An antitoxin of the bacterial HicB family offered a binder a chemically mixed surface: a loop bearing an exposed arginine, a strand of alternating hydrophobic and polar side chains, and a helix that ran from acidic to greasy. The problem was to cover the nonpolar patches without leaving the neighboring charges buried and unpaired.

The target sequence was: MIAKVPLILDPQPEGGYTVTSPLLRGLVTEGDTIAEALHNAQDAFQAMVEMHEYLDEPLPPELFIKHSDGEPLKAEILAPVTLPVPVS

The starting nanobody was: QVQLQESGGGSVQAGGSLRLSCVASGSIRMVSLMDWYRQAPGKQRELVAGIDILYKIEYGDFVKGRFTISRDNAKNTVYLQMDSLKPEDTAVYYCAALVYDRGKKYRVYWGHGTQVTVSS

Predicted starting complex, target first:
Amino acid sequence: MIAKVPLILDPQPEGGYTVTSPLLRGLVTEGDTIAEALHNAQDAFQAMVEMHEYLDEPLPPELFIKHSDGEPLKAEILAPVTLPVPVS
Amino acid sequence: QVQLQESGGGSVQAGGSLRLSCVASGSIRMVSLMDWYRQAPGKQRELVAGIDILYKIEYGDFVKGRFTISRDNAKNTVYLQMDSLKPEDTAVYYCAALVYDRGKKYRVYWGHGTQVTVSS
């Protein structure tokens, strides 16, 4: 089962990001980099999945994607880019 | 480790008021969400109110303006002011929190619950 969780990464004045989700009340995490922020969001999401299972409360069904075994998954990344110094 | 400690429960007449508190303590880096749930005998546990570290609030539908949630981020404490109490509010009230602990992992912790009893 695969969830696609919409996230908003807000840059902080002191550096890093605060992460929230428009679909998940209480998912509020942070990270010093985009990669850390996304990792922490995934970790917090797993904790929320476990809480909702314990409470027998379904998560919003729009979080879960329909996917047949063997079909390719489509994905995108948020990747910082550092351009190399030109060699002349 | 992390512990949640509820206080403020008790018995009150219908129409009365109670104020619940829950303090999160231990190896805490951040408490991102603090919720109150309740469970009456023979019923499912249901959300009463929740408030996140950005002070975004949600109430259960049955609250209808009678309860007010707030939090003190410096003290990792959540409060629930319950006014105009009704006999159907009788339940055990549980604090729950989503905590980023010192192990750099998000976990949900639950308190032991506090009994609220509303007499006719």

All structures were modeled, and the binding effects estimated from them have not been tested experimentally. Numbering ran sequentially along each chain, not by an antibody scheme.

At the outset, the binder's CDR1 and CDR2 loops covered target Arg25, Gly26 and Val28, while CDR3 and the framework lay along the helix from Asn40 to Leu55. Each variant was made from the parent, the best design up to that point.

For binding to the target, p.Met30Asp/p.Leu98Ser/p.Lys105His was predicted to be highly detrimental. No reliable pose emerged. In the parent, CDR1 Met30 had grazed the target strand, while in CDR3 Leu98 had rested on target Met48 and Lys105 had paired with target Asp43. Putting an acid near target Glu30, shedding hydrophobic bulk and weakening a positive charge could each have contributed.

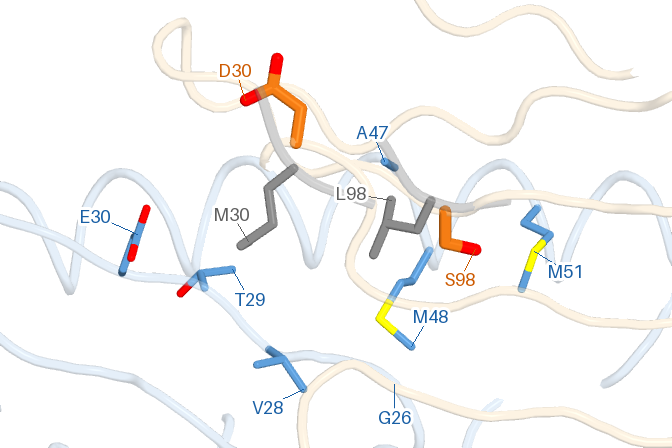
Binder changes p.Leu98Ser/p.Met30Asp laid onto the parent's pose near target Val28, Glu30 and Met48, with old side chains gray, new ones orange and target residues blue. The close-ups each come from a single predicted structure, whose polar contacts are dashed; the text counts only contacts that most of the models share.

Carrying p.Asp35Glu/p.Asp52Ser, the modeled complex appeared less stable than the parent's. CDR1 Asp35 had formed a salt bridge with target Arg25, but glutamate only brushed target Met51. In CDR2, serine gave up the packing of Asp52 against target Val28. Keeping a charge, it seemed, did not guarantee keeping its geometry.

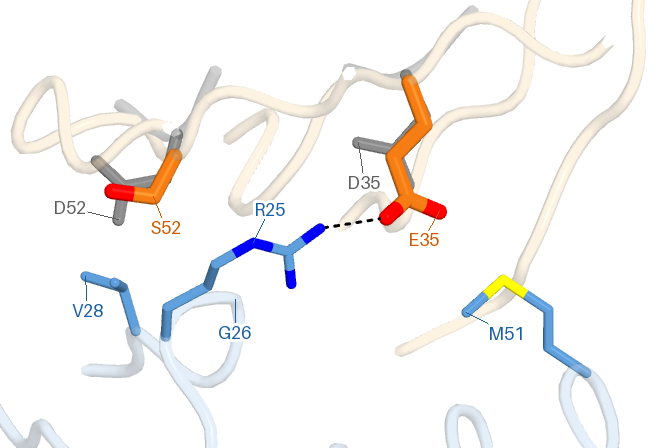
Changes p.Asp52Ser/p.Asp35Glu beside target Arg25, Gly26, Val28 and Met51.

In a word, the prediction for p.Asp35Arg/p.Glu58Met was worse, and by a wide margin. The binder could not be placed with confidence. Asp35 and CDR2 Glu58 had both paired with target Arg25, so removing both acids and installing a like charge probably made that region repulsive.

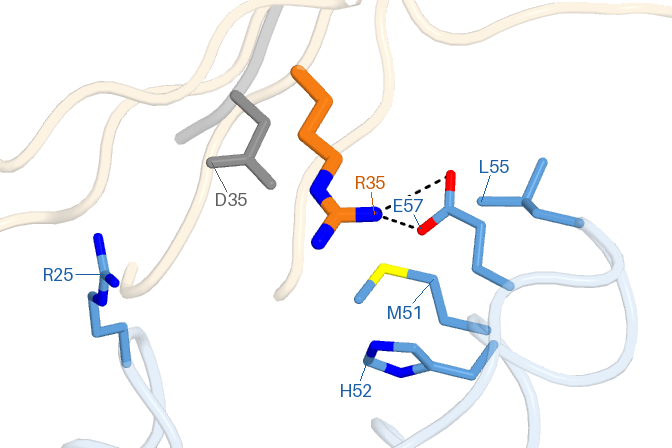
Change p.Asp35Arg near target Arg25, Met51 and Glu57.

Introducing p.Ser32Tyr/p.Ile51Gln/p.Tyr106Phe kept the predicted affinity about level. CDR3 Phe106 reproduced the tyrosine's packing on target Thr29, Asn40, Asp43 and Ala44, and its backbone hydrogen bond to Asp43, suggesting that the hydroxyl was dispensable. CDR1 Tyr32 reached along the strand to hydrogen-bond with target Glu30. However, CDR2 position 51 lost its faint touch on target Arg25, Glu58 lost its salt bridge, and Ile53 left target Val28. Gains and losses may have canceled, and the parent was kept.

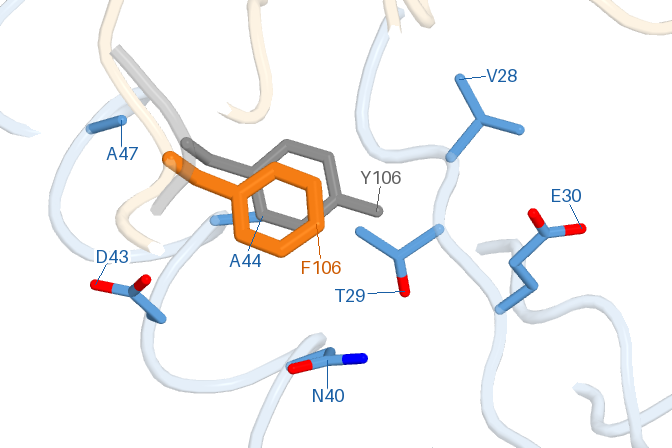
Change p.Tyr106Phe among target Thr29, Asn40, Asp43 and Ala44.

The combination p.Gly50Arg/p.Ile53Pro/p.Tyr106Leu was computed to be severely harmful to binding, leaving no dependable pose. In CDR2, arginine added bulk and positive charge where glycine had skirted target Arg25, and proline constrained a position that had leaned on target Val28. Leucine removed the flat ring at 106. Any of these might have been responsible.

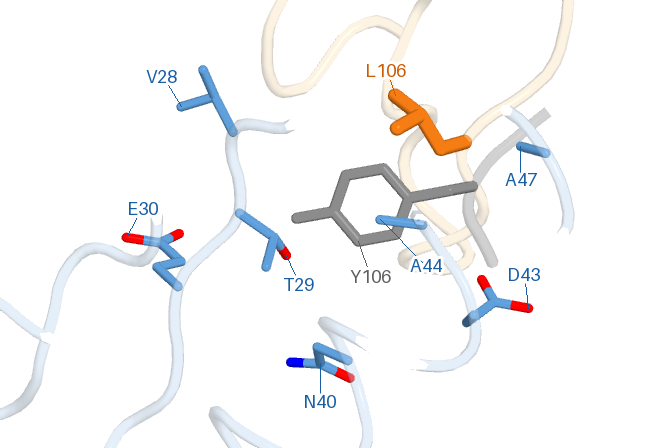
Change p.Tyr106Leu near target Thr29, Asn40, Asp43 and Ala44.

With p.Asp35Asn/p.Leu54Ile, the complex was predicted to be far less stable, and its arrangement was uncertain. Both changes looked conservative. Yet asparagine lacked the charge that had held target Arg25, and isoleucine moved the branch point of a CDR2 side chain that had fitted against target Val28.

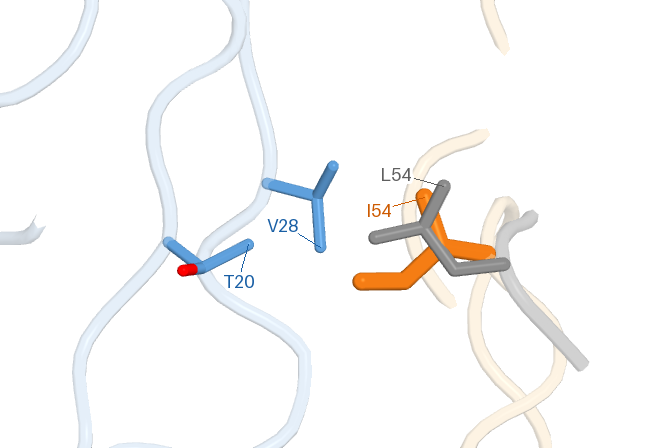
Change p.Leu54Ile beside target Thr20 and Val28.

The computed verdict on p.Ser32Arg/p.Leu33Pro was much worse, with no convincing docked arrangement. These CDR1 neighbors had lain against target Val28 and Gly26, respectively. A long cation next to a proline, which restricts the backbone and lacks an amide hydrogen, may have spoiled that close approach.

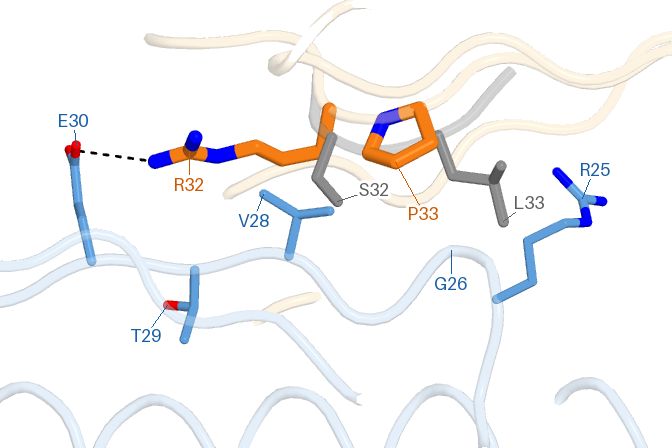
Changes p.Ser32Arg/p.Leu33Pro near target Arg25, Gly26 and Val28.

Putting p.Met30Phe/p.Leu33Trp into the binder lowered its predicted affinity. Phe30 settled on target Val28 and Thr29, which methionine had only skimmed, and Trp33 kept target Gly26 while reaching Met51. Binder Ser32 traded its packing on Val28 for hydrogen bonds to the target backbone. The richer contacts did not explain the decline.

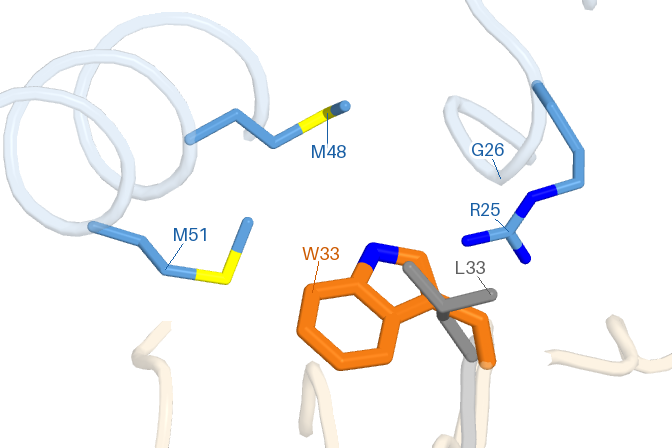
Change p.Leu33Trp beside target Gly26, Met48 and Met51.

For binding, p.Asp52Glu/p.Glu58Phe/p.Arg107Gly was expected to be strongly detrimental. Glu52 shifted from target Val28 to Gly26, hydrogen-bonding to its backbone. Phe58 still lay against target Arg25 but could not form a salt bridge, and CDR3 position 107 stayed marginal beside target Ala47. Binder Lys105 also lost target Asp43. New hydrogen bonds from Tyr106 apparently could not repay the missing ion pairs.

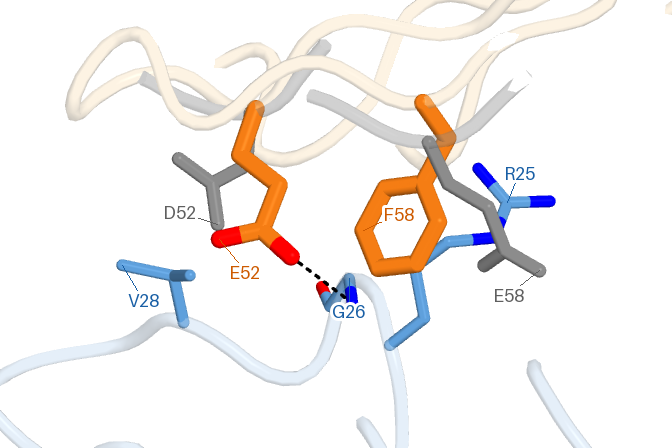
Changes p.Asp52Glu/p.Glu58Phe beside target Arg25, Gly26 and Val28.

Bearing p.Lys56Arg/p.Tyr106His, the modeled complex appeared more stable than the parent's. His106 preserved the tyrosine's contacts and added hydrogen bonds to target Thr29 and Asp43, so a compact polar ring seemed to suit this partly polar niche. CDR2 Arg56 reached target Thr20, whereas lysine had found no lasting partner. CDR3 Tyr100 also engaged target Glu30 and Asn40. Neither change could be credited alone, and both passed into the new parent.

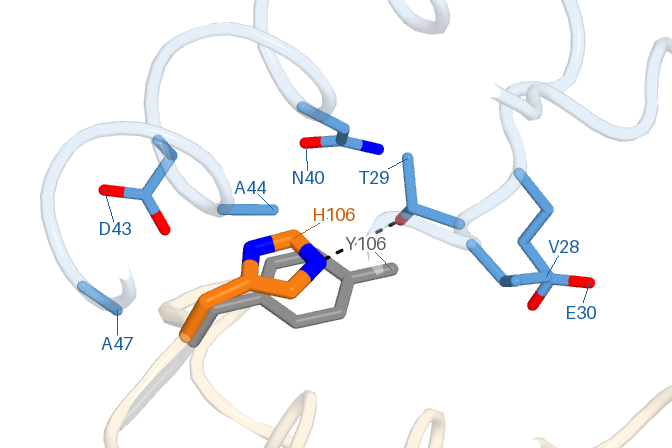
Change p.Tyr106His among target Thr29, Asn40, Asp43 and Ala44.

Summed up, p.Asp35Gly/p.Asp52Glu/p.Leu54Asn was predicted to be worse. Gly35 offered target Arg25 nothing, and the salt bridge from Glu58 vanished too. Asn54 gave up target Val28 and merely grazed Thr20. Glu52 kept Val28 and gained a hydrogen bond to the backbone of target Gly26, probably too little to offset an arginine stripped of its acidic partners.

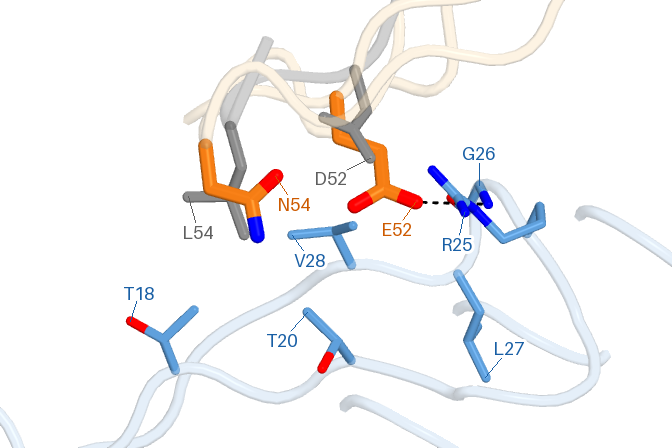
Changes p.Asp52Glu/p.Leu54Asn near target Thr20, Arg25, Gly26 and Val28.

Introducing p.Tyr100Phe/p.Arg102Asp into CDR3 raised the predicted affinity. Phe100 stayed against target Glu30 and Asn40 without the tyrosine's hydrogen bond, while position 102 had no consistent contact before or after. Elsewhere, Arg56 packed on target Arg25, and His106 gained a hydrogen bond to the backbone of target Ala44 while easing its packing on Thr29. The benefit may therefore have been indirect. This variant became the parent.

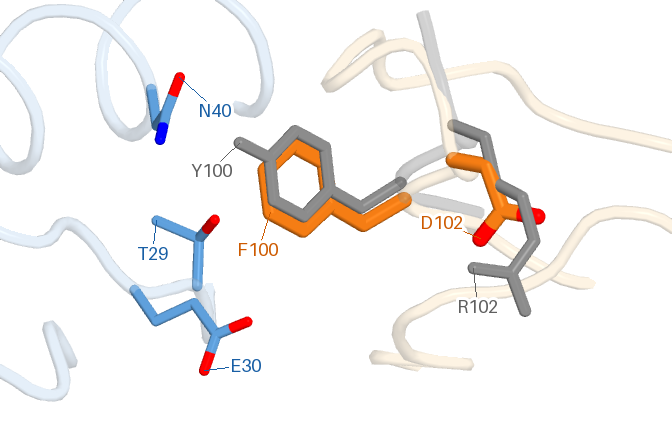
Changes p.Tyr100Phe/p.Arg102Asp with target Thr29, Glu30 and Asn40.

The pair p.Leu98Trp/p.His106Gln was predicted to be very damaging to binding, and yielded no trustworthy pose. Tryptophan may have crowded target Met48, where leucine had fitted. Glutamine could still form hydrogen bonds, but lacked the ring that histidine had set against target Asn40, Asp43 and Ala44.

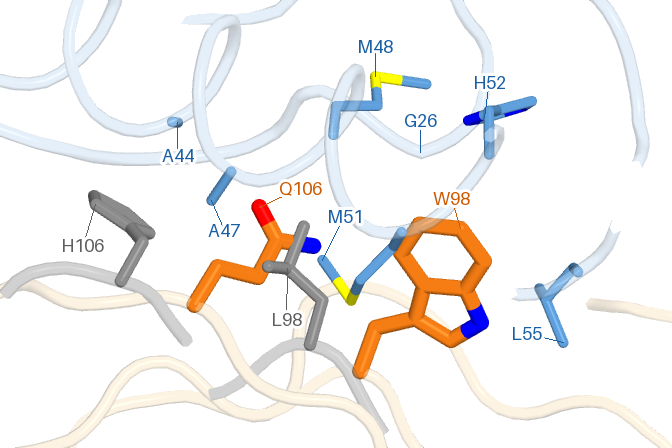
Changes p.His106Gln/p.Leu98Trp near target Ala44, Ala47, Met48 and Met51.

Carrying p.Leu54Asn/p.Phe100Asp, the modeled complex looked much less stable than the parent's. Asn54 only skimmed target Val28, and Asp100 abandoned the phenylalanine's contacts with target Glu30 and Asn40, perhaps repelled by the glutamate. The parent's salt bridge between CDR3 Lys104 and target Glu36 also disappeared. Small polar groups seemed poor substitutes for these packing side chains.

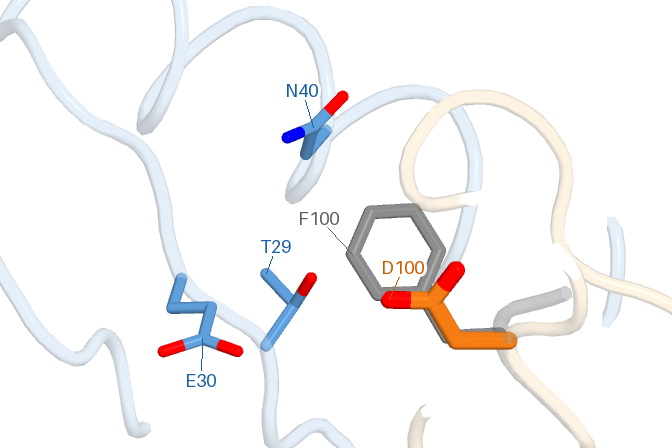
Change p.Phe100Asp near target Thr29, Glu30 and Asn40.

The forecast for p.Arg56Glu/p.Lys104Gly/p.His106Tyr was, in short, far worse. Glu56 hardly met target Arg25 despite its complementary charge, and Gly104 forfeited the salt bridge to target Glu36. Tyr106 packed in the niche and bonded to the backbone of target Val28, but lacked histidine's extra hydrogen bonds. Binder Arg29, Met30 and Phe100 all lost their hold on target Glu30, suggesting a wider loosening.

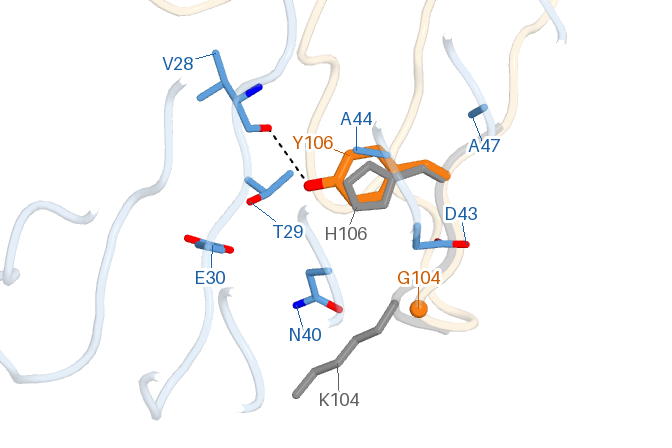
Changes p.His106Tyr/p.Lys104Gly with target Thr29, Glu30, Asn40 and Asp43.

Adding p.Leu33Met/p.Ile53His/p.Lys105Arg increased the binder's predicted affinity. Met33 extended leucine's contact with target Gly26 to Arg25 and Met51, and His53 kept isoleucine's place on target Val28. Arg105 lost the salt bridge to target Asp43, so that pair appeared expendable. In CDR2, Asp52 and Leu54 gained packing, and Arg56 hydrogen-bonded to the backbone of target Leu24. Flexible methionine may have helped seat the loops, though it was never tested alone. All three changes were retained.

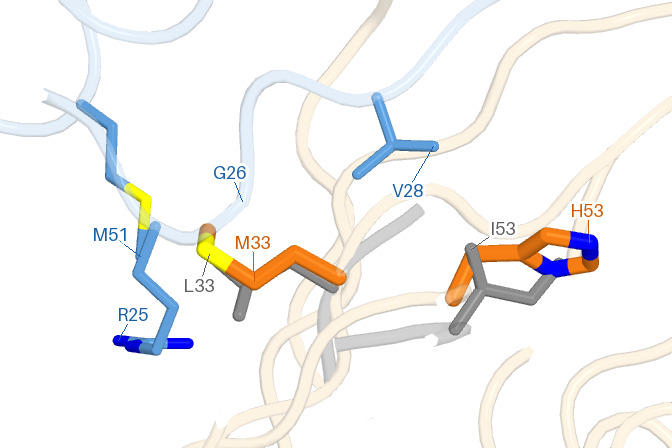
Changes p.Leu33Met/p.Ile53His beside target Arg25, Gly26, Val28 and Met51.

This was the best design overall, carrying p.Leu33Met/p.Ile53His/p.Lys56Arg/p.Tyr100Phe/p.Arg102Asp/p.Lys105Arg/p.Tyr106His. Its interface was modeled with confidence, and its predicted binding far exceeded that of the start.

The final sequence was: QVQLQESGGGSVQAGGSLRLSCVASGSIRMVSMMDWYRQAPGKQRELVAGIDHLYRIEYGDFVKGRFTISRDNAKNTVYLQMDSLKPEDTAVYYCAALVFDDGKRHRVYWGHGTQVTVSS

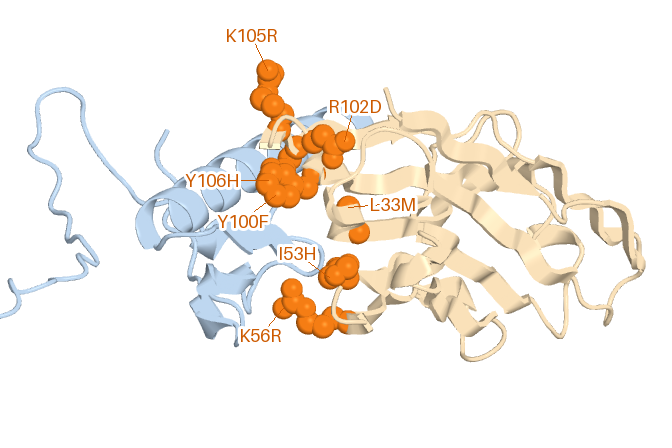
The whole final complex, with the target pale blue, the binder pale orange and side chains that differ from the start as orange spheres.

Taken together, the predictions favored acids at binder positions 35 and 58 to meet target Arg25. Every variant that replaced Asp35 fared worse, although each carried other changes. Around the target loop and strand, they favored Met33, Asp52, Leu54 and Arg56 for close packing and bonds to the backbone. The acidic region was best met by Arg29 opposite target Glu30, Lys104 opposite target Glu36, an aromatic ring at 100, and histidine at 106, which combined packing with hydrogen bonds to target Thr29 and Asp43. The greasy end of the helix, from target Met48 to Leu55, was covered by binder Leu98, Val108, Tyr37, Arg45 and Trp110, of which only Leu98 was varied.

The models argued against positive charge at 35 or 50, proline at 33 or 53, small polar residues at 54 or 100, a much smaller or larger residue at 98, and loss of the ring at 106. Because changes always came in groups, these were tendencies rather than isolated effects, and extra bulk or extra contacts did not by themselves ensure better predicted binding.